# Reshaping a nanobody against a bacterial acetyltransferase

Target, a bacterial GNAT family N-acetyltransferase: MVENFQSLSAFERDMAEHGYEYWFVMADGEDGQPQVVGYTGGHEEPETNRFFISKIYLLAQHRGRGFARQVVEFYDRLCRERGLGAMYLTVNKHNELGVRAYKGTGFAVIDAVETDIGEGFIMDDYVMERPAGLRA

Starting nanobody: QVQLQESGGGLVQAGGSLRLSCAVSGIAVSNFDLYWYRQAPGKQRELVAIIIDDGITYYADSAKGRFTISRDNTKNTVYLQMDNLKPEDTAVYYCNAVLKDFEYWGQGTQVTVSS

Predicted starting complex, target first:
């Protein structure tokens, strides 16, 4: 598997009337050809001067390769370039590895929510937030 | 209990069309990002198409211009329209639904394209 980080993608930004933006997460394949290893997206939230990360998804065969941290670093650059003060996301409370990984990149739990996602299935999440430009 | 059930596969001559369906129960597809993958004998599973929850789509190069992913939220079903089929499209096709760390797969449906 390729260890080089490369995140380069854009969905059609003009197709998202609600201001959503999406990117493919790209990595070099074994033959040097770019391959999609995931996608991510969200939107600006002007009222709170934040970026909401609505999706960070890595294709099943590419998980565990440090790409999630690189996606967070991408959003940190995006926030700094646009003057946004923070980014935030939601993560299932029972995804202990995910919660720990986000804390390791500078996110902190700031709230909790429940969402009915159909047929009585409840998504029970932490809301996690990370300041832009966070330094050690 | 969440189930994804693919159907619509079968044998078709090259140049023909098939419409795959993925009936979903236990979750609302409107909340999930939805995928079609395929796996040909002896090959790795490859992405075919994505439709995310606001209707934005992506297609692998092998599918662009020939395949169309769609969904019907009222029927809780995901579709893959496959036109101008080629022998190289022969594979088991899988639907996949993802929301955060929830991920569900169907069992697959065989598509066979004869020359």
């Amino acid at each position: 598997m390729v260890e080089n980080f490369q995140s380069l993608s854009a969905f059609e930004r003009d197709m998202a009337e609600h201001g959503y933006e999406y990117w493919f997460v790209m990595a070099d394949g074994e033959d040097g050809q770019p391959q999609v290893v995931g996608y991510t997206g969200g939107h600006e939230e002007p009222e709170t001067n934040r970026f909401f990360i609505s999706k960070i998804y890595l294709l099943a065969q590419h998980r565990g390769r440090g790409f999630a941290r690189q996606v967070v670093e991408f959003y940190d650059r995006l926030c700094r370039e646009r003057g946004l003060g923070a980014m935030y996301l939601t993560v299932n409370k029972h995804n202990e590895l995910g919660v720990r990984a986000y804390k390791g990149t500078g996110f902190a739990v700031i709230d909790a929510v429940e969402t009915d996602i159909g047929e009585g299935f409840i998504m029970d999440d932490y809301v996690m937030e990370r300041p832009a430009g966070l330094r050690a | 209990q969440v189930q994804l059930q693919e159907s619509g596969g079968g044998l078709v001559q090259a140049g023909g069309s098939l419409r795959l369906s993925c009936a979903v129960s236990g979750i609302a597809v409107s909340n999930f990002d939805l995928y079609w993958y395929r796996q040909a004998p002896g090959k790795q599973r490859e992405l075919v198409a994505i439709i995310i929850d606001d209707g934005i789509t992506y297609y692998a190069d092998s599918a662009k211009g020939r395949f169309t992913i769609s969904r019907d939220n009222t029927k809780n079903t995901v579709y893959l329209q496959m036109d101008n089929l080629k022998p190289e499209d022969t594979a088991v096709y899988y639907c996949n639904a993802v929301l955060k760390d929830f991920e569900y797969w169907g069992q697959g449906t065989q598509v066979t394209v004869s020359s």

The site lies mostly on the target's strands, with aromatic Tyr39 and Tyr57 and charged Lys55 in one region, and nonpolar Ile117, Phe121 and Met123 in another. All structures and binding outcomes here are computed predictions, not measurements.

Numbering runs sequentially along each chain, without an antibody scheme. Replaced residues belong to the binder, and their contact partners to the target. Each variant is made from, and compared with, the baseline: the best design so far.

## The CDR3 loop

F102G removes a ring that rests against the target's Phe121 and Met123. Probably, this leaves the binder holding the target far less tightly. No reliable bound arrangement emerges, suggesting that the ring anchors CDR3.

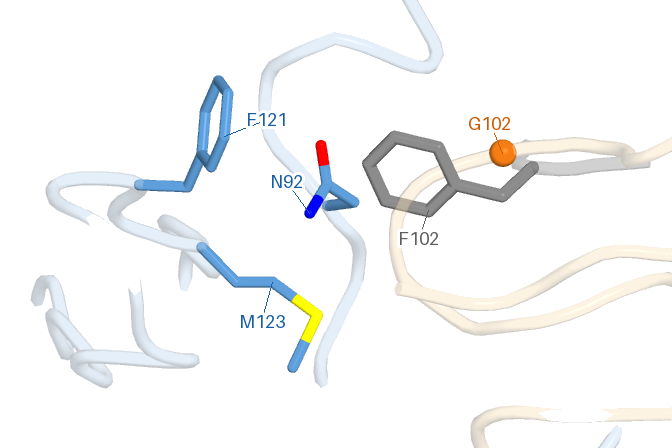
F102G near target Asn92, Phe121 and Met123, with the old side chain gray, the new one orange and target residues blue. Each close-up shows one of several predicted models, with close polar atoms joined by dashes; some don't hold up in repeat predictions, and the text doesn't count them.

K100L, F102L and E103I change that same ring along with Lys100, which hydrogen-bonds to Thr90 and touches Met123, and Glu103, which bonds to Tyr57 and pairs with Arg63. Predicted affinity falls far below the baseline. The binder again has no dependable placement, perhaps because aliphatic side chains cannot supply the polar bonds or the flat ring.

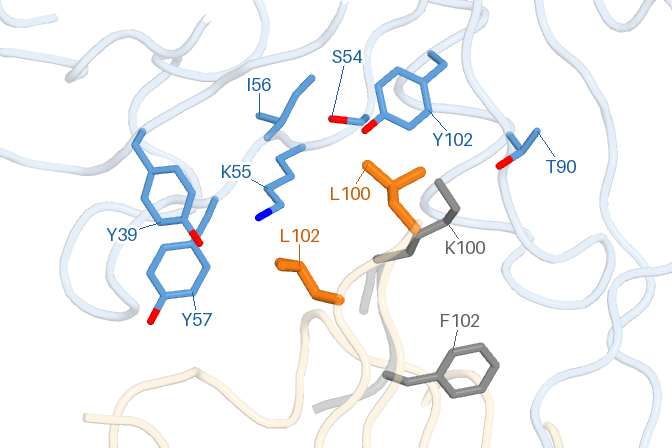
K100L and F102L near target Tyr39, Ser54, Lys55, Tyr57 and Thr90.

## The target's tyrosines and their surroundings

Y35L replaces a CDR1 tyrosine that hydrogen-bonds to Tyr39 and leans on both Tyr39 and Tyr57. This variant is predicted to bind far better and becomes the baseline. Leu35 only grazes Tyr39, but binder Ile50 now meets that ring, and binder Leu47 and Tyr58 reach target Val36. A smaller side chain may let the surrounding surface settle closer, although some contacts with target Ile117 disappear.

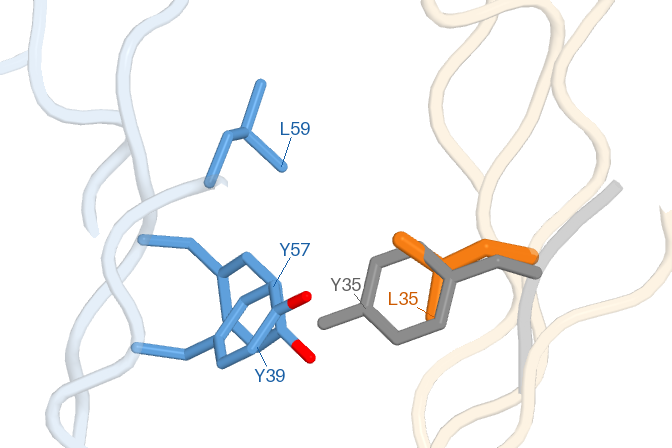
Y35L beside target Tyr39, Tyr57 and Leu59.

I56D changes a CDR2 residue that brushes Asp14, while E103Y removes the glutamate engaging Tyr57 and Arg63. The pair probably weakens binding, so the baseline stays. Asp56 scarcely reaches His18, and Tyr103 lies against Tyr57 without the hydrogen bond or salt bridge. Those losses could explain the decline, as could adding negative charge near an acidic stretch of the target.

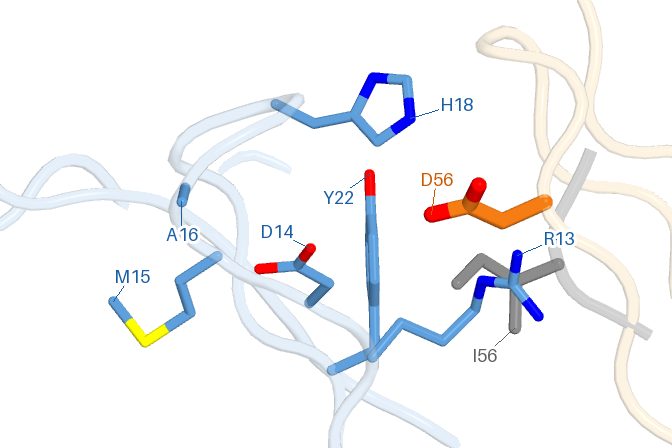
I56D near target Asp14, His18 and Tyr22.

## CDR1 and CDR3 around the target's Phe121

S30R changes a serine with no lasting contact, and F102Y adds a hydroxyl to the ring on Phe121 and Met123. Predicted affinity improves, and both replacements carry forward. Tyr102 keeps that packing, adds Asn92, and hydrogen-bonds to Asp125 and the Asp124 backbone. Arg30 finds no steady partner, making tyrosine the likelier contributor, though neither is tested alone.

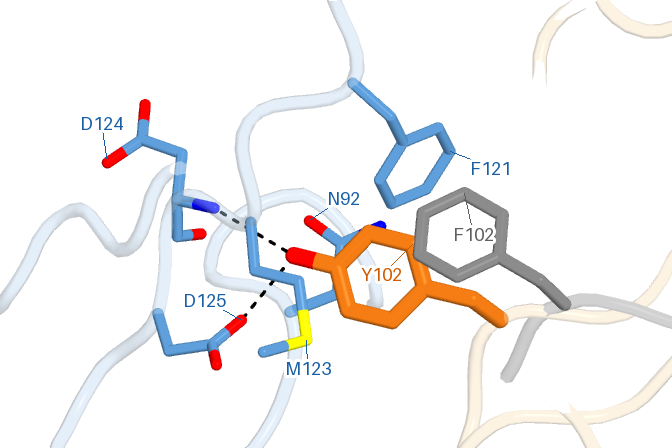
F102Y among target Asn92, Phe121, Met123, Asp124 and Asp125.

G26P replaces a glycine that skims Glu119 and Phe121, and N31H an asparagine bonded to the Ile117 backbone. The variant is expected to bind about as well as the baseline, which stands. Pro26 rests on Glu119 and His31 on Ile117, so new packing may offset the lost hydrogen bond.

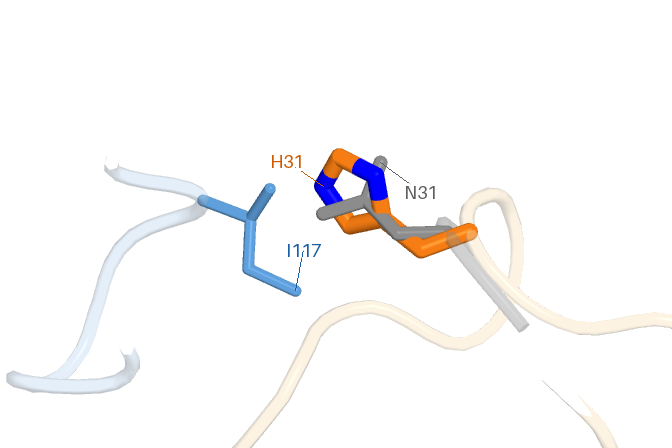
N31H beside target Ile117.

G26I, K100Y and Y104W alter that glycine, the lysine now touching Thr90 and pairing with Asp125, and a tyrosine on Phe121. Binding probably stays about as tight, and none is kept. Ile26 makes little contact, Tyr100 meets Ser54 and Met123, and Trp104 remains on Phe121. The added packing may be balanced by the lost salt bridge and several lost CDR1 contacts.

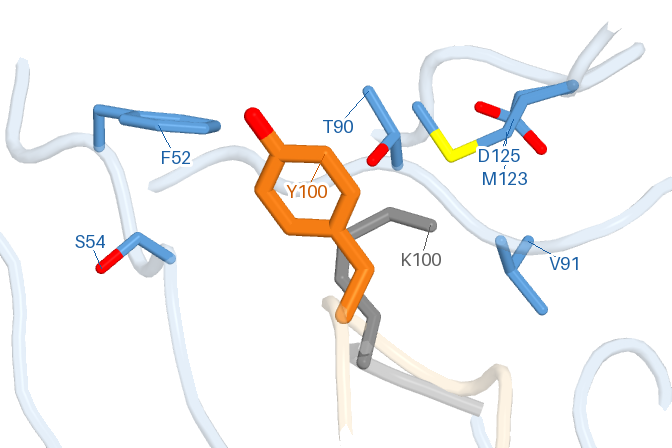
K100Y among target Phe52, Ser54, Thr90, Met123 and Asp125.

Y58L removes a ring lying on Phe24 and Val36, while K100Q and Y102H change both residues that engage Asp125. Predicted affinity drops sharply, and the baseline holds. The binder shifts: Leu58 moves to Tyr22, Gln100 bonds to Thr90 and Asp125, and His102 bonds to Asn92 and touches Met123 but leaves Phe121. The new polar bonds apparently cannot replace the lost aromatic packing.

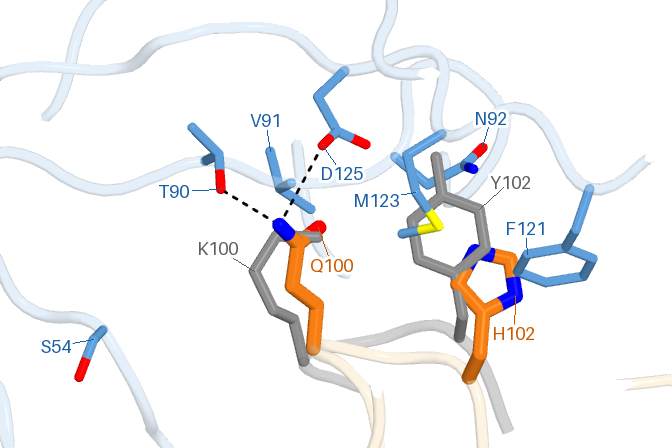
K100Q and Y102H near target Thr90, Asn92, Phe121, Met123 and Asp125.

Y102K alone exchanges the packed, hydrogen-bonded tyrosine for a flexible positive side chain. This variant is predicted to bind worse and is dropped. Despite nearby target Asp124 and Asp125, Lys102 forms no stable contact. Opposite charge seems a poor substitute for a ring that fits.

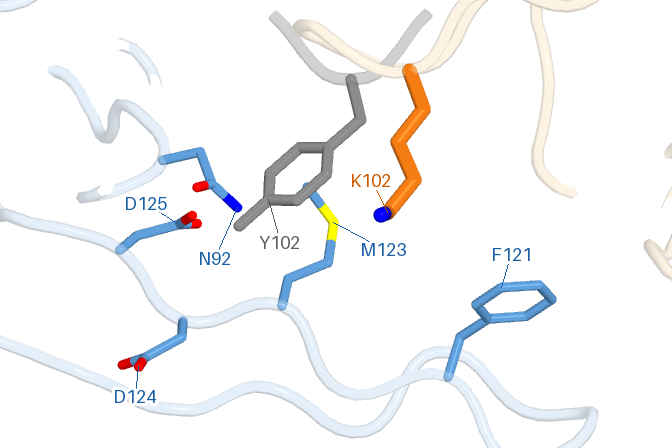
Y102K near target Phe121, Met123, Asp124 and Asp125.

## Around the target's Tyr39, Lys55 and Met123

I52L moves the branch point of a CDR2 side chain resting on Tyr39. It probably leaves binding about as tight, so the baseline is unchanged. Leu52 additionally reaches Phe11, Tyr22 and Lys55, while binder Leu35 leaves target Tyr57 and binder Tyr37 leaves target Ala60. Gains and losses may cancel.

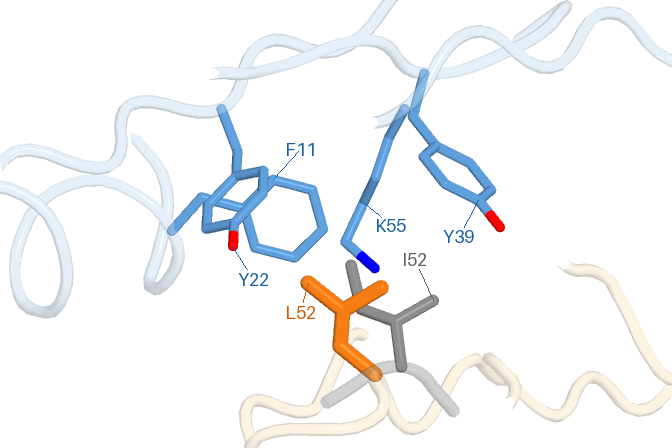
I52L among target Phe11, Tyr22, Tyr39 and Lys55.

D33N neutralizes an aspartate that bonds to Tyr39 and pairs with Lys55, and Y102F removes the hydroxyl from the ring beside Asp124 and Asp125. Computed affinity is much diminished, and neither is retained. Asn33 hydrogen-bonds to both partners but cannot form a salt bridge, and Phe102 keeps only Met123. Either loss could be responsible.

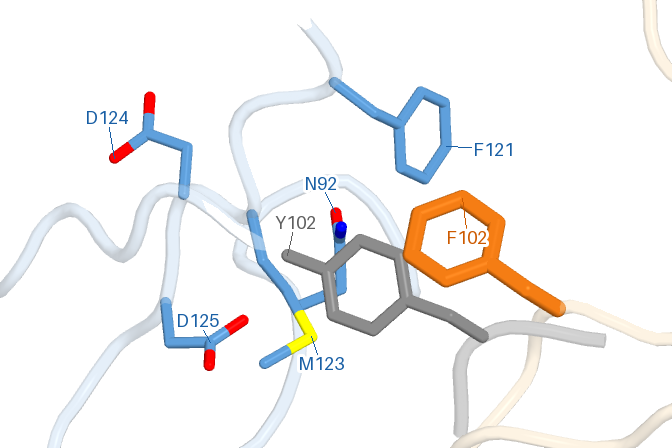
Y102F near target Asn92, Phe121, Met123, Asp124 and Asp125.

I52M, V98N and K100Y replace the isoleucine on Tyr39, a valine on Tyr57 and the lysine at Thr90 and Asp125. The variant is predicted to bind better, and all three enter the baseline. Met52 and Asn98 keep their predecessors' partners, while Tyr100 lies against Phe52, Ser54 and Met123. That broader packing may help, but K100Y also appeared in a variant with no gain, so the credit belongs to the combination.

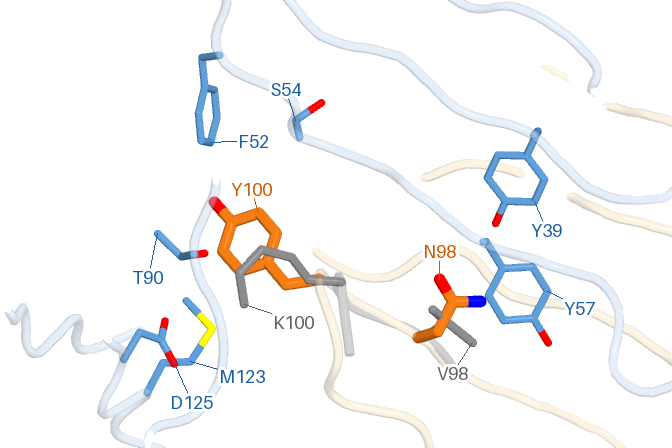
K100Y and V98N near target Phe52, Ser54, Tyr57 and Met123.

G26R enlarges the glycine near Glu119 and Phe121, and L99I reshapes a leucine touching Met123. Together they probably loosen binding greatly, and the baseline stays. Neither new side chain holds a contact, and the binder shifts, losing links to target Tyr57 and Ala60. Branching next to the backbone at position 99 may unsettle CDR3, though the arginine could also contribute.

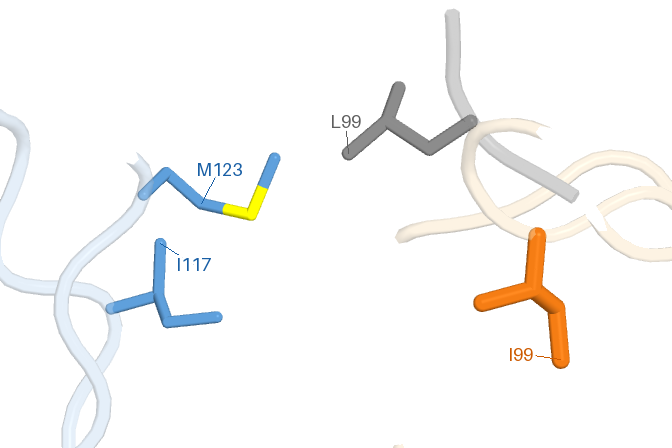
L99I near target Ile117 and Met123.

D33E lengthens the aspartate at Tyr39 and Lys55, N98H changes the asparagine on Tyr57, and L99E puts charge in place of the leucine on Met123. Predicted affinity falls steeply, so all are discarded. No convincing complex forms, leaving no contacts to explain the result. Crowding or a poorly accommodated charge is plausible.

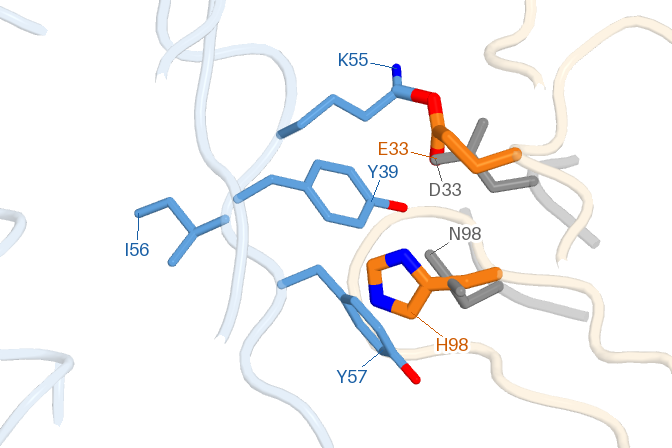
D33E and N98H near target Tyr39, Lys55 and Tyr57.

D53N and D54A remove negative charges from CDR2, where Asp53 pairs with Lys55 and Asp54 grazes Tyr22. This variant is expected to bind better and becomes the baseline. Asn53 still hydrogen-bonds to Lys55, and Ala54 remains marginal. The contacts do not explain the gain, but less negative charge may suit this acid-rich target.

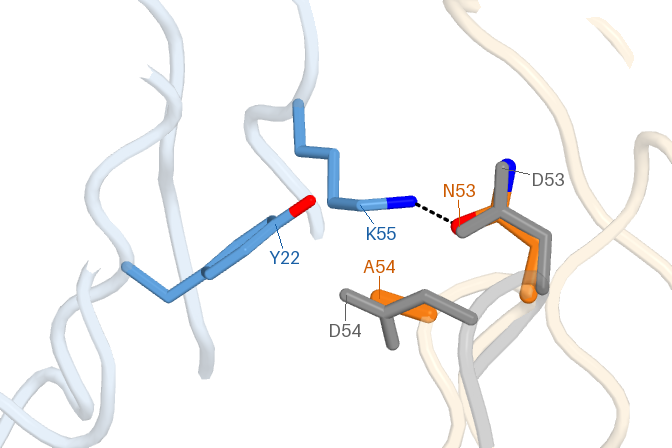
D53N and D54A near target Tyr22 and Lys55.

D33E again lengthens the partner of Tyr39 and Lys55, now with D101N. Asp101 touches Val91 and bonds to Asn95 and the Asn92 backbone, despite lying near negatively charged Asp125. The pair probably weakens binding greatly and is not kept. Glu33 preserves the salt bridge but loses the Tyr39 hydrogen bond, and Asn101 trades its former bonds for one to the Thr90 backbone. Precise geometry may matter more here than relieving repulsion.

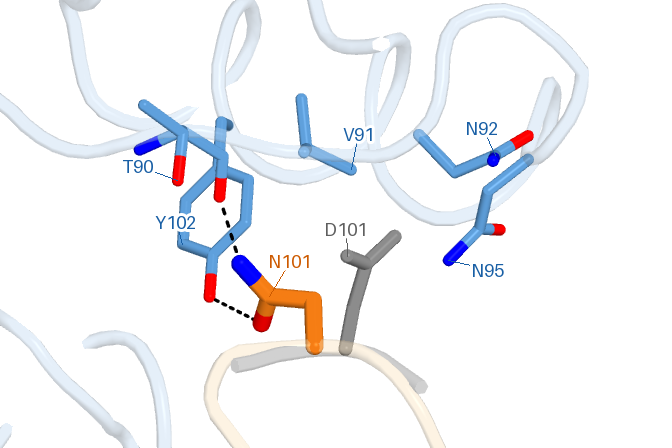
D101N near target Thr90, Val91, Asn92 and Asn95.

## What the target wants

The best design combines S30R, Y35L, I52M, D53N, D54A, V98N, K100Y and F102Y. It is predicted to bind far better than the start, with a confidently modelled interface.

Final nanobody: QVQLQESGGGLVQAGGSLRLSCAVSGIAVRNFDLLWYRQAPGKQRELVAIIMNAGITYYADSAKGRFTISRDNTKNTVYLQMDNLKPEDTAVYYCNANLYDYEYWGQGTQVTVSS

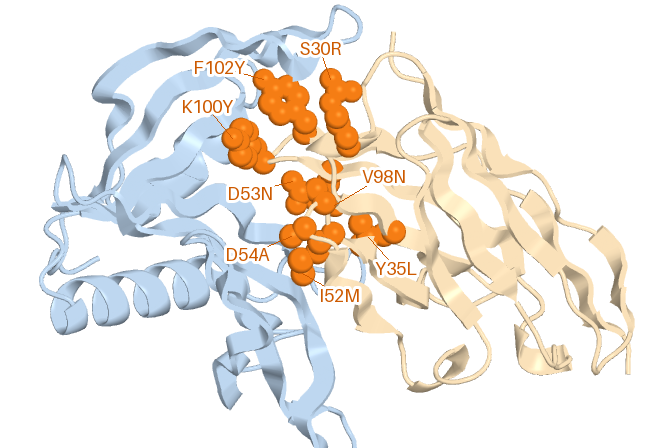
The final complex, with the target pale blue, the binder pale orange and side chains that differ from the start as orange spheres.

The predictions favor tyrosine at binder position 102, covering target Phe121 and Met123 while bonding to Asp124 and Asp125. Near target Tyr39 and Tyr57, they favor leucine over tyrosine at position 35, the clearest gain from a single replacement. Within combinations, they also favor tyrosine at 100, a neutral pair at 53 and 54, and methionine at 52, where other nonpolar side chains are tolerated.

More tentatively, because these positions change only alongside others, they favor keeping binder Asp33 for Tyr39 and Lys55, Tyr58 for Phe24 and Val36, Leu99 for Met123, Asp101 for Asn92 and Asn95, and Glu103 for Tyr57 and Arg63. They argue against removing the ring at 102, changing the length or charge of Asp33, or making CDR3 more aliphatic at the cost of its polar bonds.